Designing a nanobody against an S24/S26-family peptidase domain from Zhengella mangrovi

Our target is the Peptidase S24/S26A/S26B/S26C domain-containing protein from Zhengella mangrovi, in the stretch of sequence shown here, and the binder is a nanobody; each chain is numbered sequentially from its first residue.

Target sequence: MFPAIEDGSLIYYSRHLPPDVMVNQRAVVQLADGRVFVKIIRPGSRPGFWTLQSVNAQYADILDVVVEWAAPIDWIKPRG

Starting nanobody: EVQLVESGGGLVQAGGSLRLSCVASGITISSDSLAWYRQPPGNERDWVATIFKGELFYADSVKGRFTVSRDNAKNTLYLQMNSLEPEDTATYYCWDRNHRIWGQGTLVTVSS

Predicted starting complex, target first:
């Protein structure tokens, strides 16, 4: 089980899945450059590529990226 | 040269079965790089099934009916399709995520 940090909250995950099974779901995702985010996975402009949306509409989407793995969220431990 | 070639498509009656093959050349098939997609006539290419890090994943529309397998000695990925429905009519493609290449596709037509 692995935590990630989002807005000071700890987000725990334990499985690396192909992004295809996480489409339209909030997940922990790793990009090709190694960066890890918590995003909603949407289809990209073509098969095999993905658009990553923030749950907070103030932040821009990350468009048309390869996702190395996606992970379902097991737990969220809120800040404080 | 990396190449994926699909075969095994054809015309089949609803309720029937078909086995597709995807033969890879220029690479050795691994446990984490190949998937099946399909493109129904006039529609976008949809995900069908994936081998990812040694595990098998399926779209909800095909779970229980389709099975992915591989034969490393033949460098081949298979899709066994059972209980076929007219909605399964599509061109079926192999996808290698690591090399970002598609096969040429094999047409499956399921008649009622």
């Amino acid at each position: 089980m692995f935590p990630a940090i989002e807005d000071g909250s700890l987000i725990y995950y334990s499985r690396h899945l192909p992004p295809d099974v996480m489409v339209n779901q909030r997940a922990v995702v790793q990009l090709a450059d190694g960066r890890v985010f918590v995003k909603i996975i949407r289809p990209g402009s073509r098969p095999g590529f993905w658009t990553l949306q923030s749950v907070n509409a103030q932040y821009a989407d990350i468009l048309d990226v390869v996702v190395e793995w996606a992970a379902p969220i097991d737990w969220i431990k809120p800040r404080g | 040269e990396v190449q994926l070639v699909e075969s095994g498509g054809g015309l089949v009656q609803a309720g029937g079965s078909l086995r597709l093959s995807c033969v890879a050349s220029g690479i050795t098939i691994s446990s984490d790089s190949l998937a099946w997609y399909r493109q129904p006539p006039g529609n976008e290419r949809d995900w069908v099934a994936t081998i990812f890090k040694g595990e098998l994943f399926y779209a909800d529309s095909v779970k229980g009916r389709f099975t992915v397998s591989r034969d490393n000695a033949k460098n081949t990925l298979y899709l066994q399709m059972n209980s076929l429905e007219p909605e399964d009519t599509a061109t079926y493609y192999c996808w290698d995520r690591n090399h970002r290449i598609w096969g040429q596709g094999t047409l499956v037509t399921v008649s009622s």

Every structure and every change in binding reported here is computed; none has been measured.

The first round brings two mutations in the nanobody's CDR2, F52V and E55Q. The pair is expected to be a much weaker binder than the starting design, which stays the current lead. In that lead, Phe52 rests against the target's His16, Leu17, Pro18 and Trp69, while Glu55 forms a salt bridge with the target's Arg15. The variant has no reliable modelled pose, so its new contacts are unknown. Valine is smaller and has no ring, and glutamine has no charge; either loss could matter, and this round can't separate them.

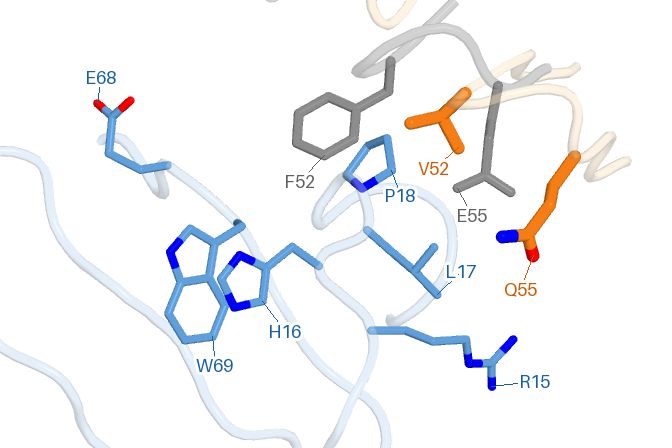
Close-up of F52V and E55Q, with the old side chains in gray, the new ones in orange and target residues including Arg15, Leu17, Pro18 and Trp69 in blue. The close-ups each come from a single predicted structure, whose polar contacts are dashed; some don't hold up in repeat predictions, and the text doesn't count them.

The second round makes one mutation, F57L, also in CDR2. It is expected to be a much weaker binder, and the lead is unchanged. Phe57 of the nanobody sits against Leu17, Pro18 and Val21 of the target, a greasy patch. Leucine is greasy too, so the likely loss is the flat aromatic ring, though the model offers no dependable pose to check that against.

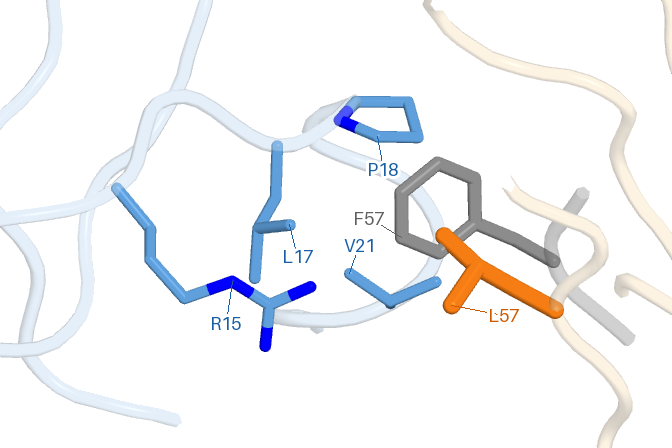
Close-up of F57L beside the target's Leu17, Pro18 and Val21.

Round three stays at that position with F57V. This one is also expected to be a weaker binder, by a plain margin, and is set aside. The same contacts with Leu17, Pro18 and Val21 are at stake, and again the pose can't be trusted. Valine is smaller than phenylalanine and has no ring, which fits the idea that this patch favors an aromatic side chain.

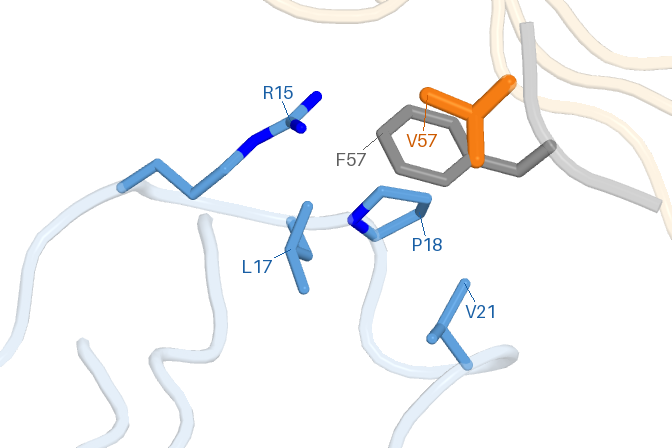
Close-up of F57V beside the target's Leu17, Pro18 and Val21.

In round four the mutation is T50I, at the start of CDR2. It is expected to be a stronger binder and becomes the current lead. Thr50 makes only glancing contact with the target's Pro18 and Asp20; Ile50 settles firmly against both. The probable gain is a larger, greasier side chain covering Pro18. It comes even though the nanobody's Trp95 loses its contact with the target's Gly48.

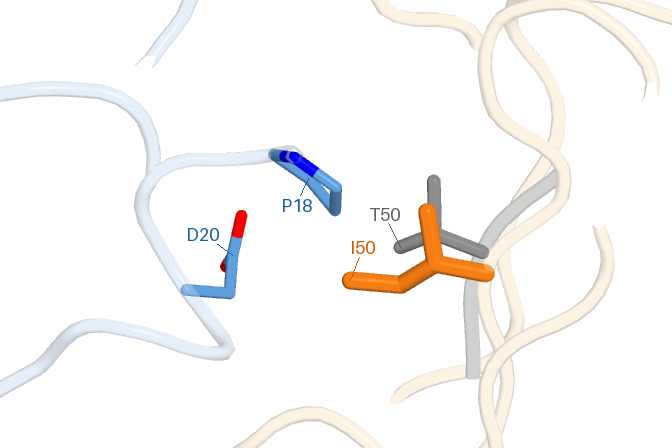
Close-up of T50I beside the target's Pro18 and Asp20.

Round five combines I50T, which undoes the previous change, with R97S in CDR3. The double mutant is expected to be a weaker binder, so Ile50 and Arg97 stay. Thr50 now touches the target's Val21 instead of Pro18 and Asp20. In the lead, Arg97's side chain hydrogen-bonds to the backbone of the target's Val67 and Glu68; Ser97, much shorter, finds no lasting partner. Phe52, Lys53 and Phe57 each lose a contact as well. The two mutations share the blame, in proportions we can't tell.

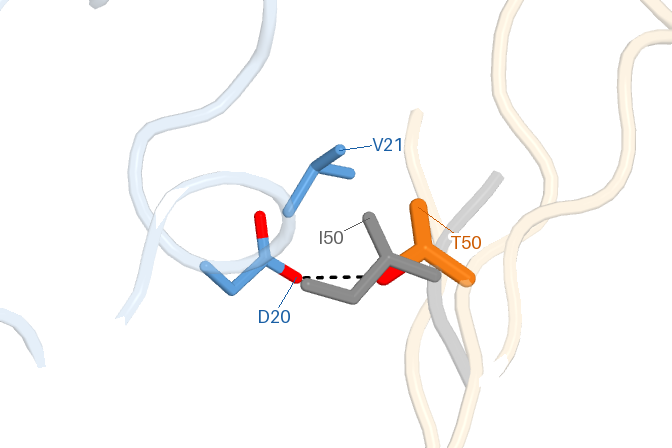
Close-up of I50T, with the old binder laid onto the new pose, beside the target's Asp20 and Val21.

The sixth round changes four residues together: F52N, E55D, F57S and R97K. The result is expected to be a much weaker binder, and the lead holds. Two aromatic rings that cover the target's Leu17 and Pro18 give way to small polar side chains, a likely source of trouble. Asp55 and Lys97 keep their charges but differ in size or shape from the residues they replace. With no credible pose and four mutations at once, no single one can be blamed.

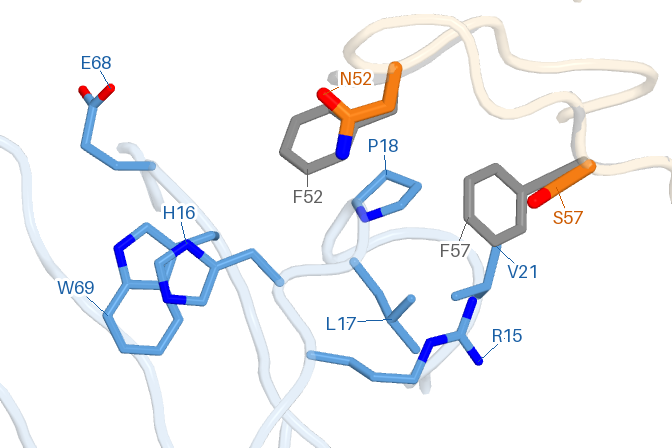
Close-up of F52N and F57S, with the variant laid onto the earlier design's pose, beside target residues including His16, Leu17, Pro18 and Val21.

Round seven pairs F57Y with R97F. This variant is expected to bind about as well as the lead, so the lead is kept. Tyr57 holds the same three target residues as Phe57: Leu17, Pro18 and Val21. Phe97 gives up Arg97's hydrogen bonds to the backbone of Val67 and Glu68 and rests on the target's Pro18 instead. One plausible reading is that tyrosine works at 57 because it keeps the ring, though a gain at one position could be hiding a loss at the other.

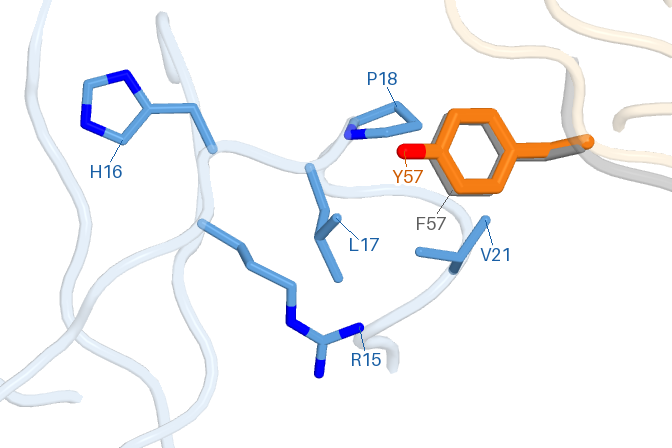
Close-up of F57Y beside the target's Leu17, Pro18 and Val21.

For round eight the mutations are F52W and, once more, R97F. Little changes: the pair is expected to be neither a stronger nor a weaker binder, and it isn't carried forward. Trp52 stays on the target's Leu17 and Pro18 and its side chain hydrogen-bonds to the backbone of His16, but it leaves Trp69. Phe97 again lies on Pro18. Swapping one large aromatic for another seems tolerable here, at least in this company.

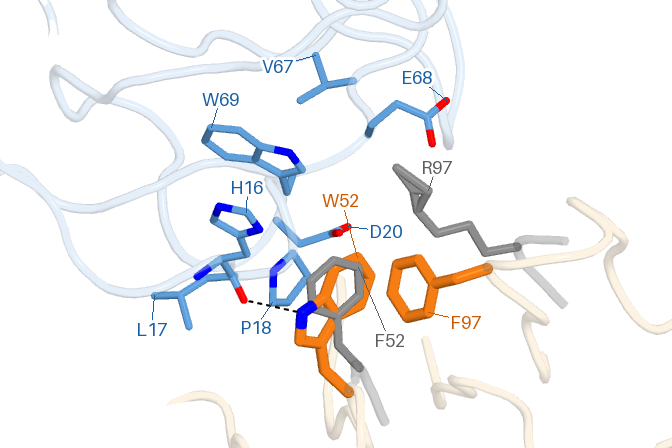
Close-up of F52W and R97F beside target residues including His16, Pro18, Glu68 and Trp69.

Round nine tests F52Y alone. It is expected to be a weaker binder, and Phe52 remains. Tyr52 still covers the target's Leu17 and Pro18 but no longer reaches His16 or Trp69, and the neighboring Lys53 loses His16 too. Tyrosine keeps the ring, so the likelier problem is its added polar hydroxyl at a mostly greasy spot.

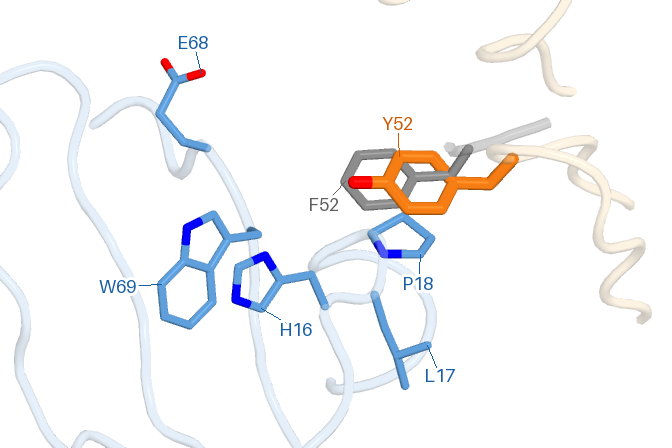
Close-up of F52Y beside the target's His16, Leu17, Pro18 and Trp69.

In round ten, I50A is joined by F52W. The combination is expected to be a much weaker binder, and the lead doesn't move. No trustworthy pose comes out of the model. Since tryptophan at 52 held level alongside R97F, suspicion falls on alanine, which is too small to cover the target's Pro18 and Asp20 as Ile50 does. That remains an inference, because I50A isn't tried alone.

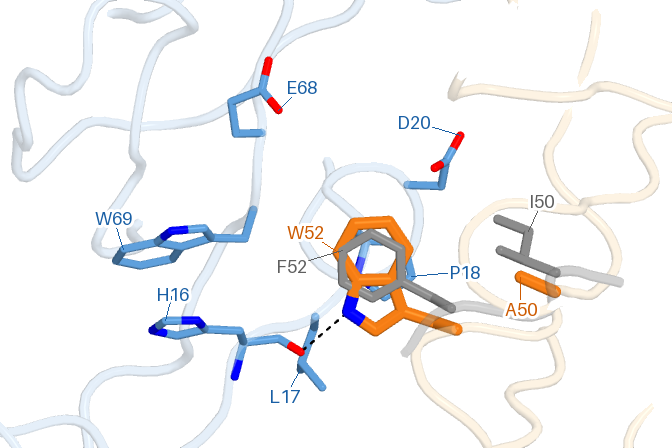
Close-up of F52W and I50A beside target residues including Leu17, Pro18, Asp20 and Trp69.

Round eleven goes further at the same position, with I50G. It is expected to be a much weaker binder and is dropped. Glycine has no side chain, so the contacts with the target's Pro18 and Asp20 disappear. The nanobody's Tyr37 picks up the target's Pro47, which evidently doesn't make up for the loss.

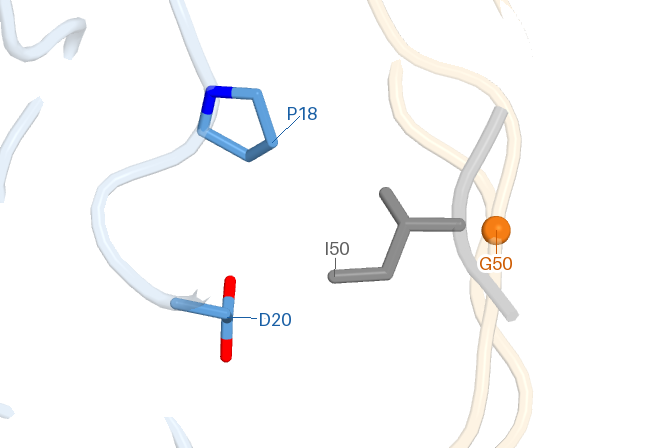
Close-up of I50G beside the target's Pro18 and Asp20.

Round twelve takes position 50 the other way, to a large side chain: I50Y. This too is expected to be a weaker binder, and Ile50 stays. On paper the contacts look richer: Tyr50 keeps Pro18 and Asp20, adds a hydrogen bond to Asp20, and Trp95 touches Gly48. The contacts don't explain the drop. Perhaps tyrosine is simply too bulky here.

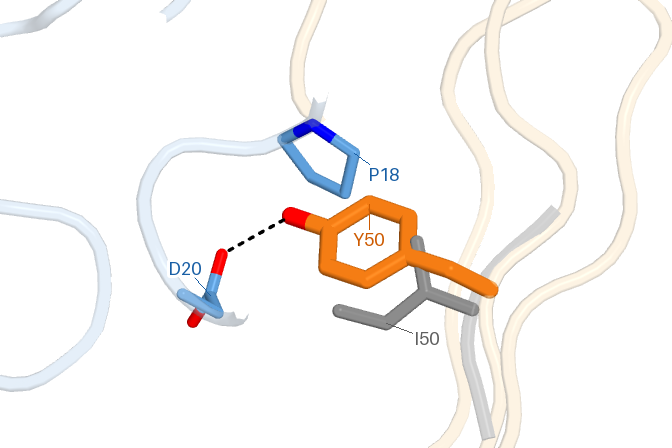
Close-up of I50Y beside the target's Pro18 and Asp20.

Round thirteen carries four mutations: F52W, K53R, F57L and R100K. Together they are expected to make a weaker binder, and none is kept. Trp52 holds its place and Arg53 gains a hydrogen bond to the target's His16. Leu57, however, keeps only Pro18, losing Leu17 and Val21, and Lys100 shifts from Val66 to Gly48 and Phe49. The shrunken contact at 57 agrees with the earlier loss from F57L alone, but the group can't prove it.

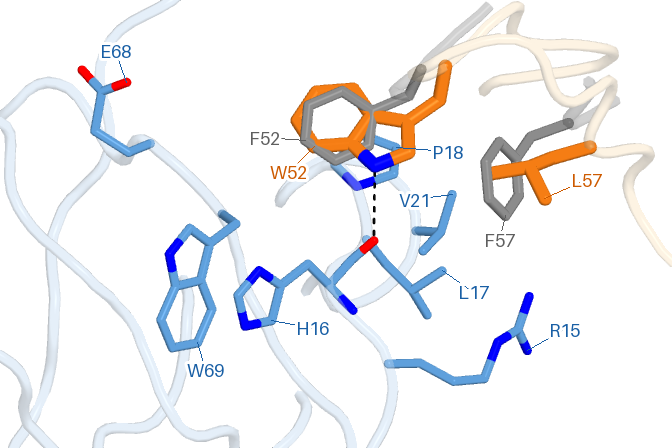
Close-up of F52W and F57L beside target residues including His16, Leu17, Pro18 and Val21.

Round fourteen joins I29L in CDR1 to R97Y in CDR3. The pair is expected to be a stronger binder and becomes the current lead. Residue 29 touches nothing on the target before or after. Tyr97 trades Arg97's contacts at Val67 and Glu68 for Pro18 and a hydrogen bond to Asp20, and the nanobody's Arg100 now forms a salt bridge with the target's Glu68. Tyrosine can offer both a ring to Pro18 and a polar group to Asp20, a reasonable explanation, though I29L isn't separated from it.

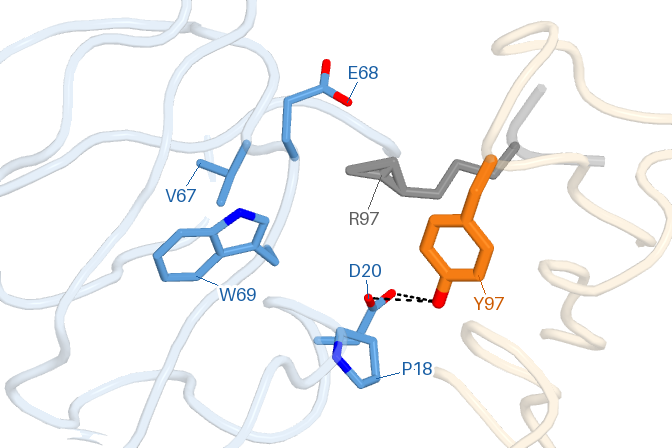
Close-up of R97Y beside target residues including Pro18, Asp20 and Glu68.

Round fifteen sets E55Q beside R100T. The variant is expected to bind about as well as the lead, which stays. Gln55 swaps the salt bridge with Arg15 for a hydrogen bond from its side chain to the backbone of His16. Thr100 keeps Val66 but gives up the salt bridge with Glu68. Two charged pairs vanish at little predicted cost, perhaps because both sit where water can compete.

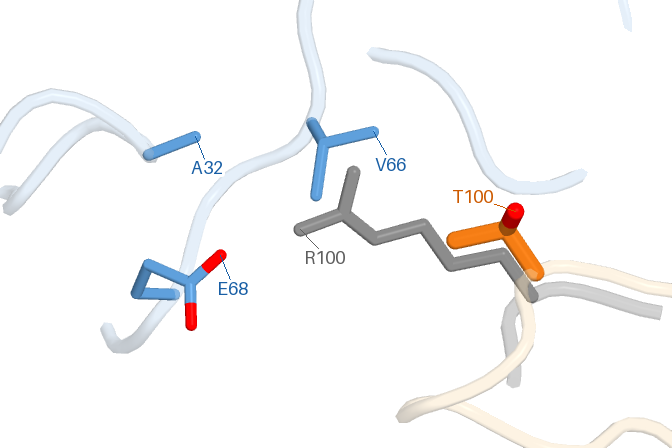
Close-up of R100T beside the target's Val66 and Glu68.

Round sixteen returns to F52V, now by itself. It is expected to be a much weaker binder, and Phe52 stays. The phenylalanine's hold on His16, Leu17, Pro18 and Trp69 is again what is at risk, and again no sound pose emerges. On this newer background, the loss of the large ring is enough to do the damage without any change at 55.

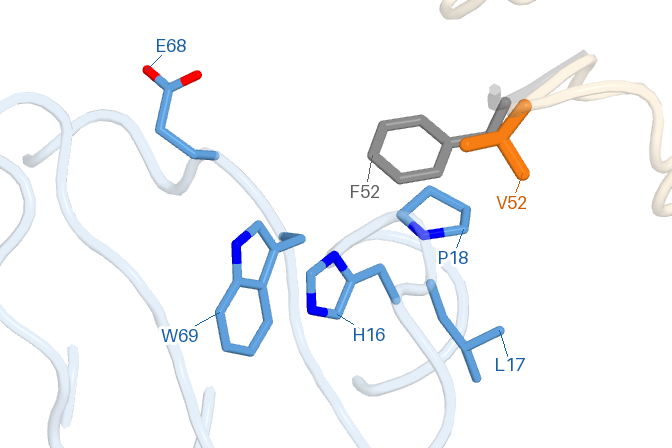
Close-up of F52V, with the variant laid onto the earlier design's pose, beside the target's His16, Leu17, Pro18 and Trp69.

Round seventeen isolates R100T. Its binding is expected to be about equal to the lead's, so nothing is carried forward. Thr100 still touches the target's Val66, while the salt bridge with Glu68 is gone. That contact with Val66 may be the part of residue 100 that counts.

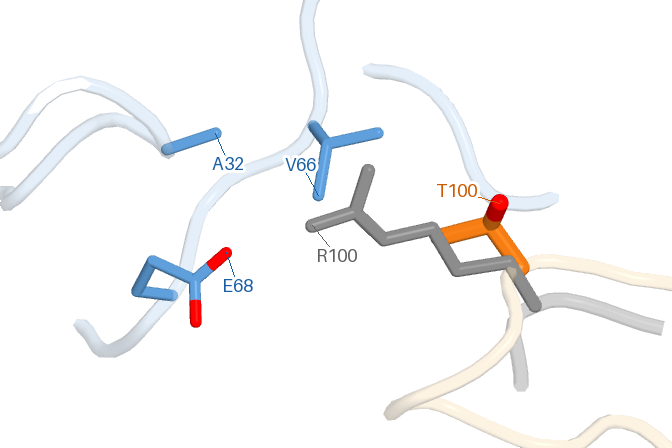
Close-up of R100T on its own beside the target's Val66 and Glu68.

Round eighteen gathers D32H, E55Q, H99N and R100T. The set is expected to be a stronger binder and takes over as the lead. Gln55 and Thr100 make the same contacts as they did when paired, and that pair was level. The extra mutations, at 32 and 99, touch nothing on the target before or after, so the contacts don't show where the gain comes from.

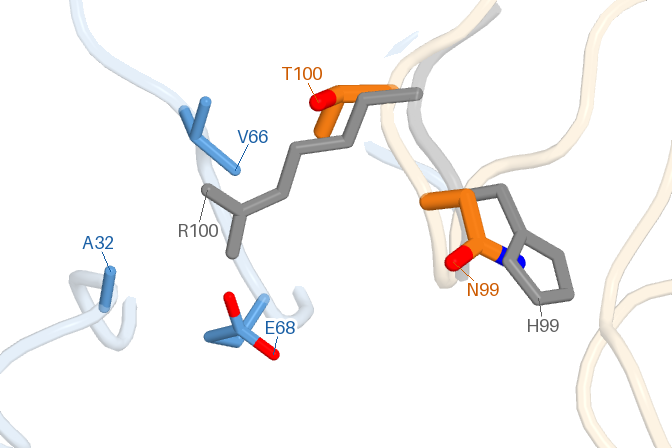
Close-up of R100T and H99N beside the target's Val66 and Glu68.

That last variant is the overall best, and it is expected to be a much stronger binder than the starting design. It carries I29L, D32H, T50I, E55Q, R97Y, H99N and R100T.

Best design: EVQLVESGGGLVQAGGSLRLSCVASGITLSSHSLAWYRQPPGNERDWVAIIFKGQLFYADSVKGRFTVSRDNAKNTLYLQMNSLEPEDTATYYCWDYNNTIWGQGTLVTVSS

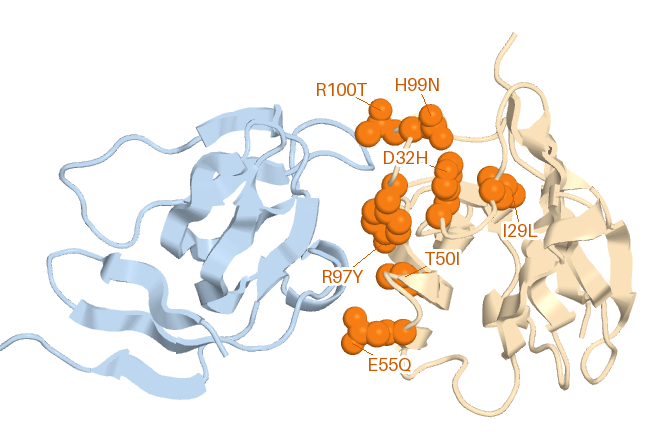
The whole final complex, with the target in pale blue, the binder in pale orange and the side chains that differ from the start as orange spheres.

So what does this target want from a binder? The predictions favor a greasy, aromatic CDR2 laid over the target's Leu17 and Pro18. At 52, phenylalanine is the safest choice: valine fails badly, tyrosine slips, and tryptophan holds level only in one pairing. At 57 the ring again seems to matter. Leucine and valine both lose, while tyrosine is level alongside R97F. Position 50 favors a mid-sized greasy side chain against Pro18 and Asp20. Isoleucine beats threonine, glycine is much worse, alanine looks poor in company, and tyrosine loses despite its extra hydrogen bond.

In CDR3, tyrosine at 97 looks favorable beside Pro18 and Asp20, with the caveat that it arrived with I29L. Position 100 is forgiving: threonine does about as well as arginine, so the salt bridge with Glu68 seems dispensable. Glutamine at 55 is acceptable when it comes with R100T. Around these, the nanobody's Tyr37, Arg45, Trp47 and Trp102 contact the target's Asp20, Val21 and Pro47, but they are never varied, so their worth is untested.

What to avoid, then, is shrinking the side chains at 50, 52 or 57, or counting contacts and assuming that more is better. I50Y gains contacts and is still predicted to lose.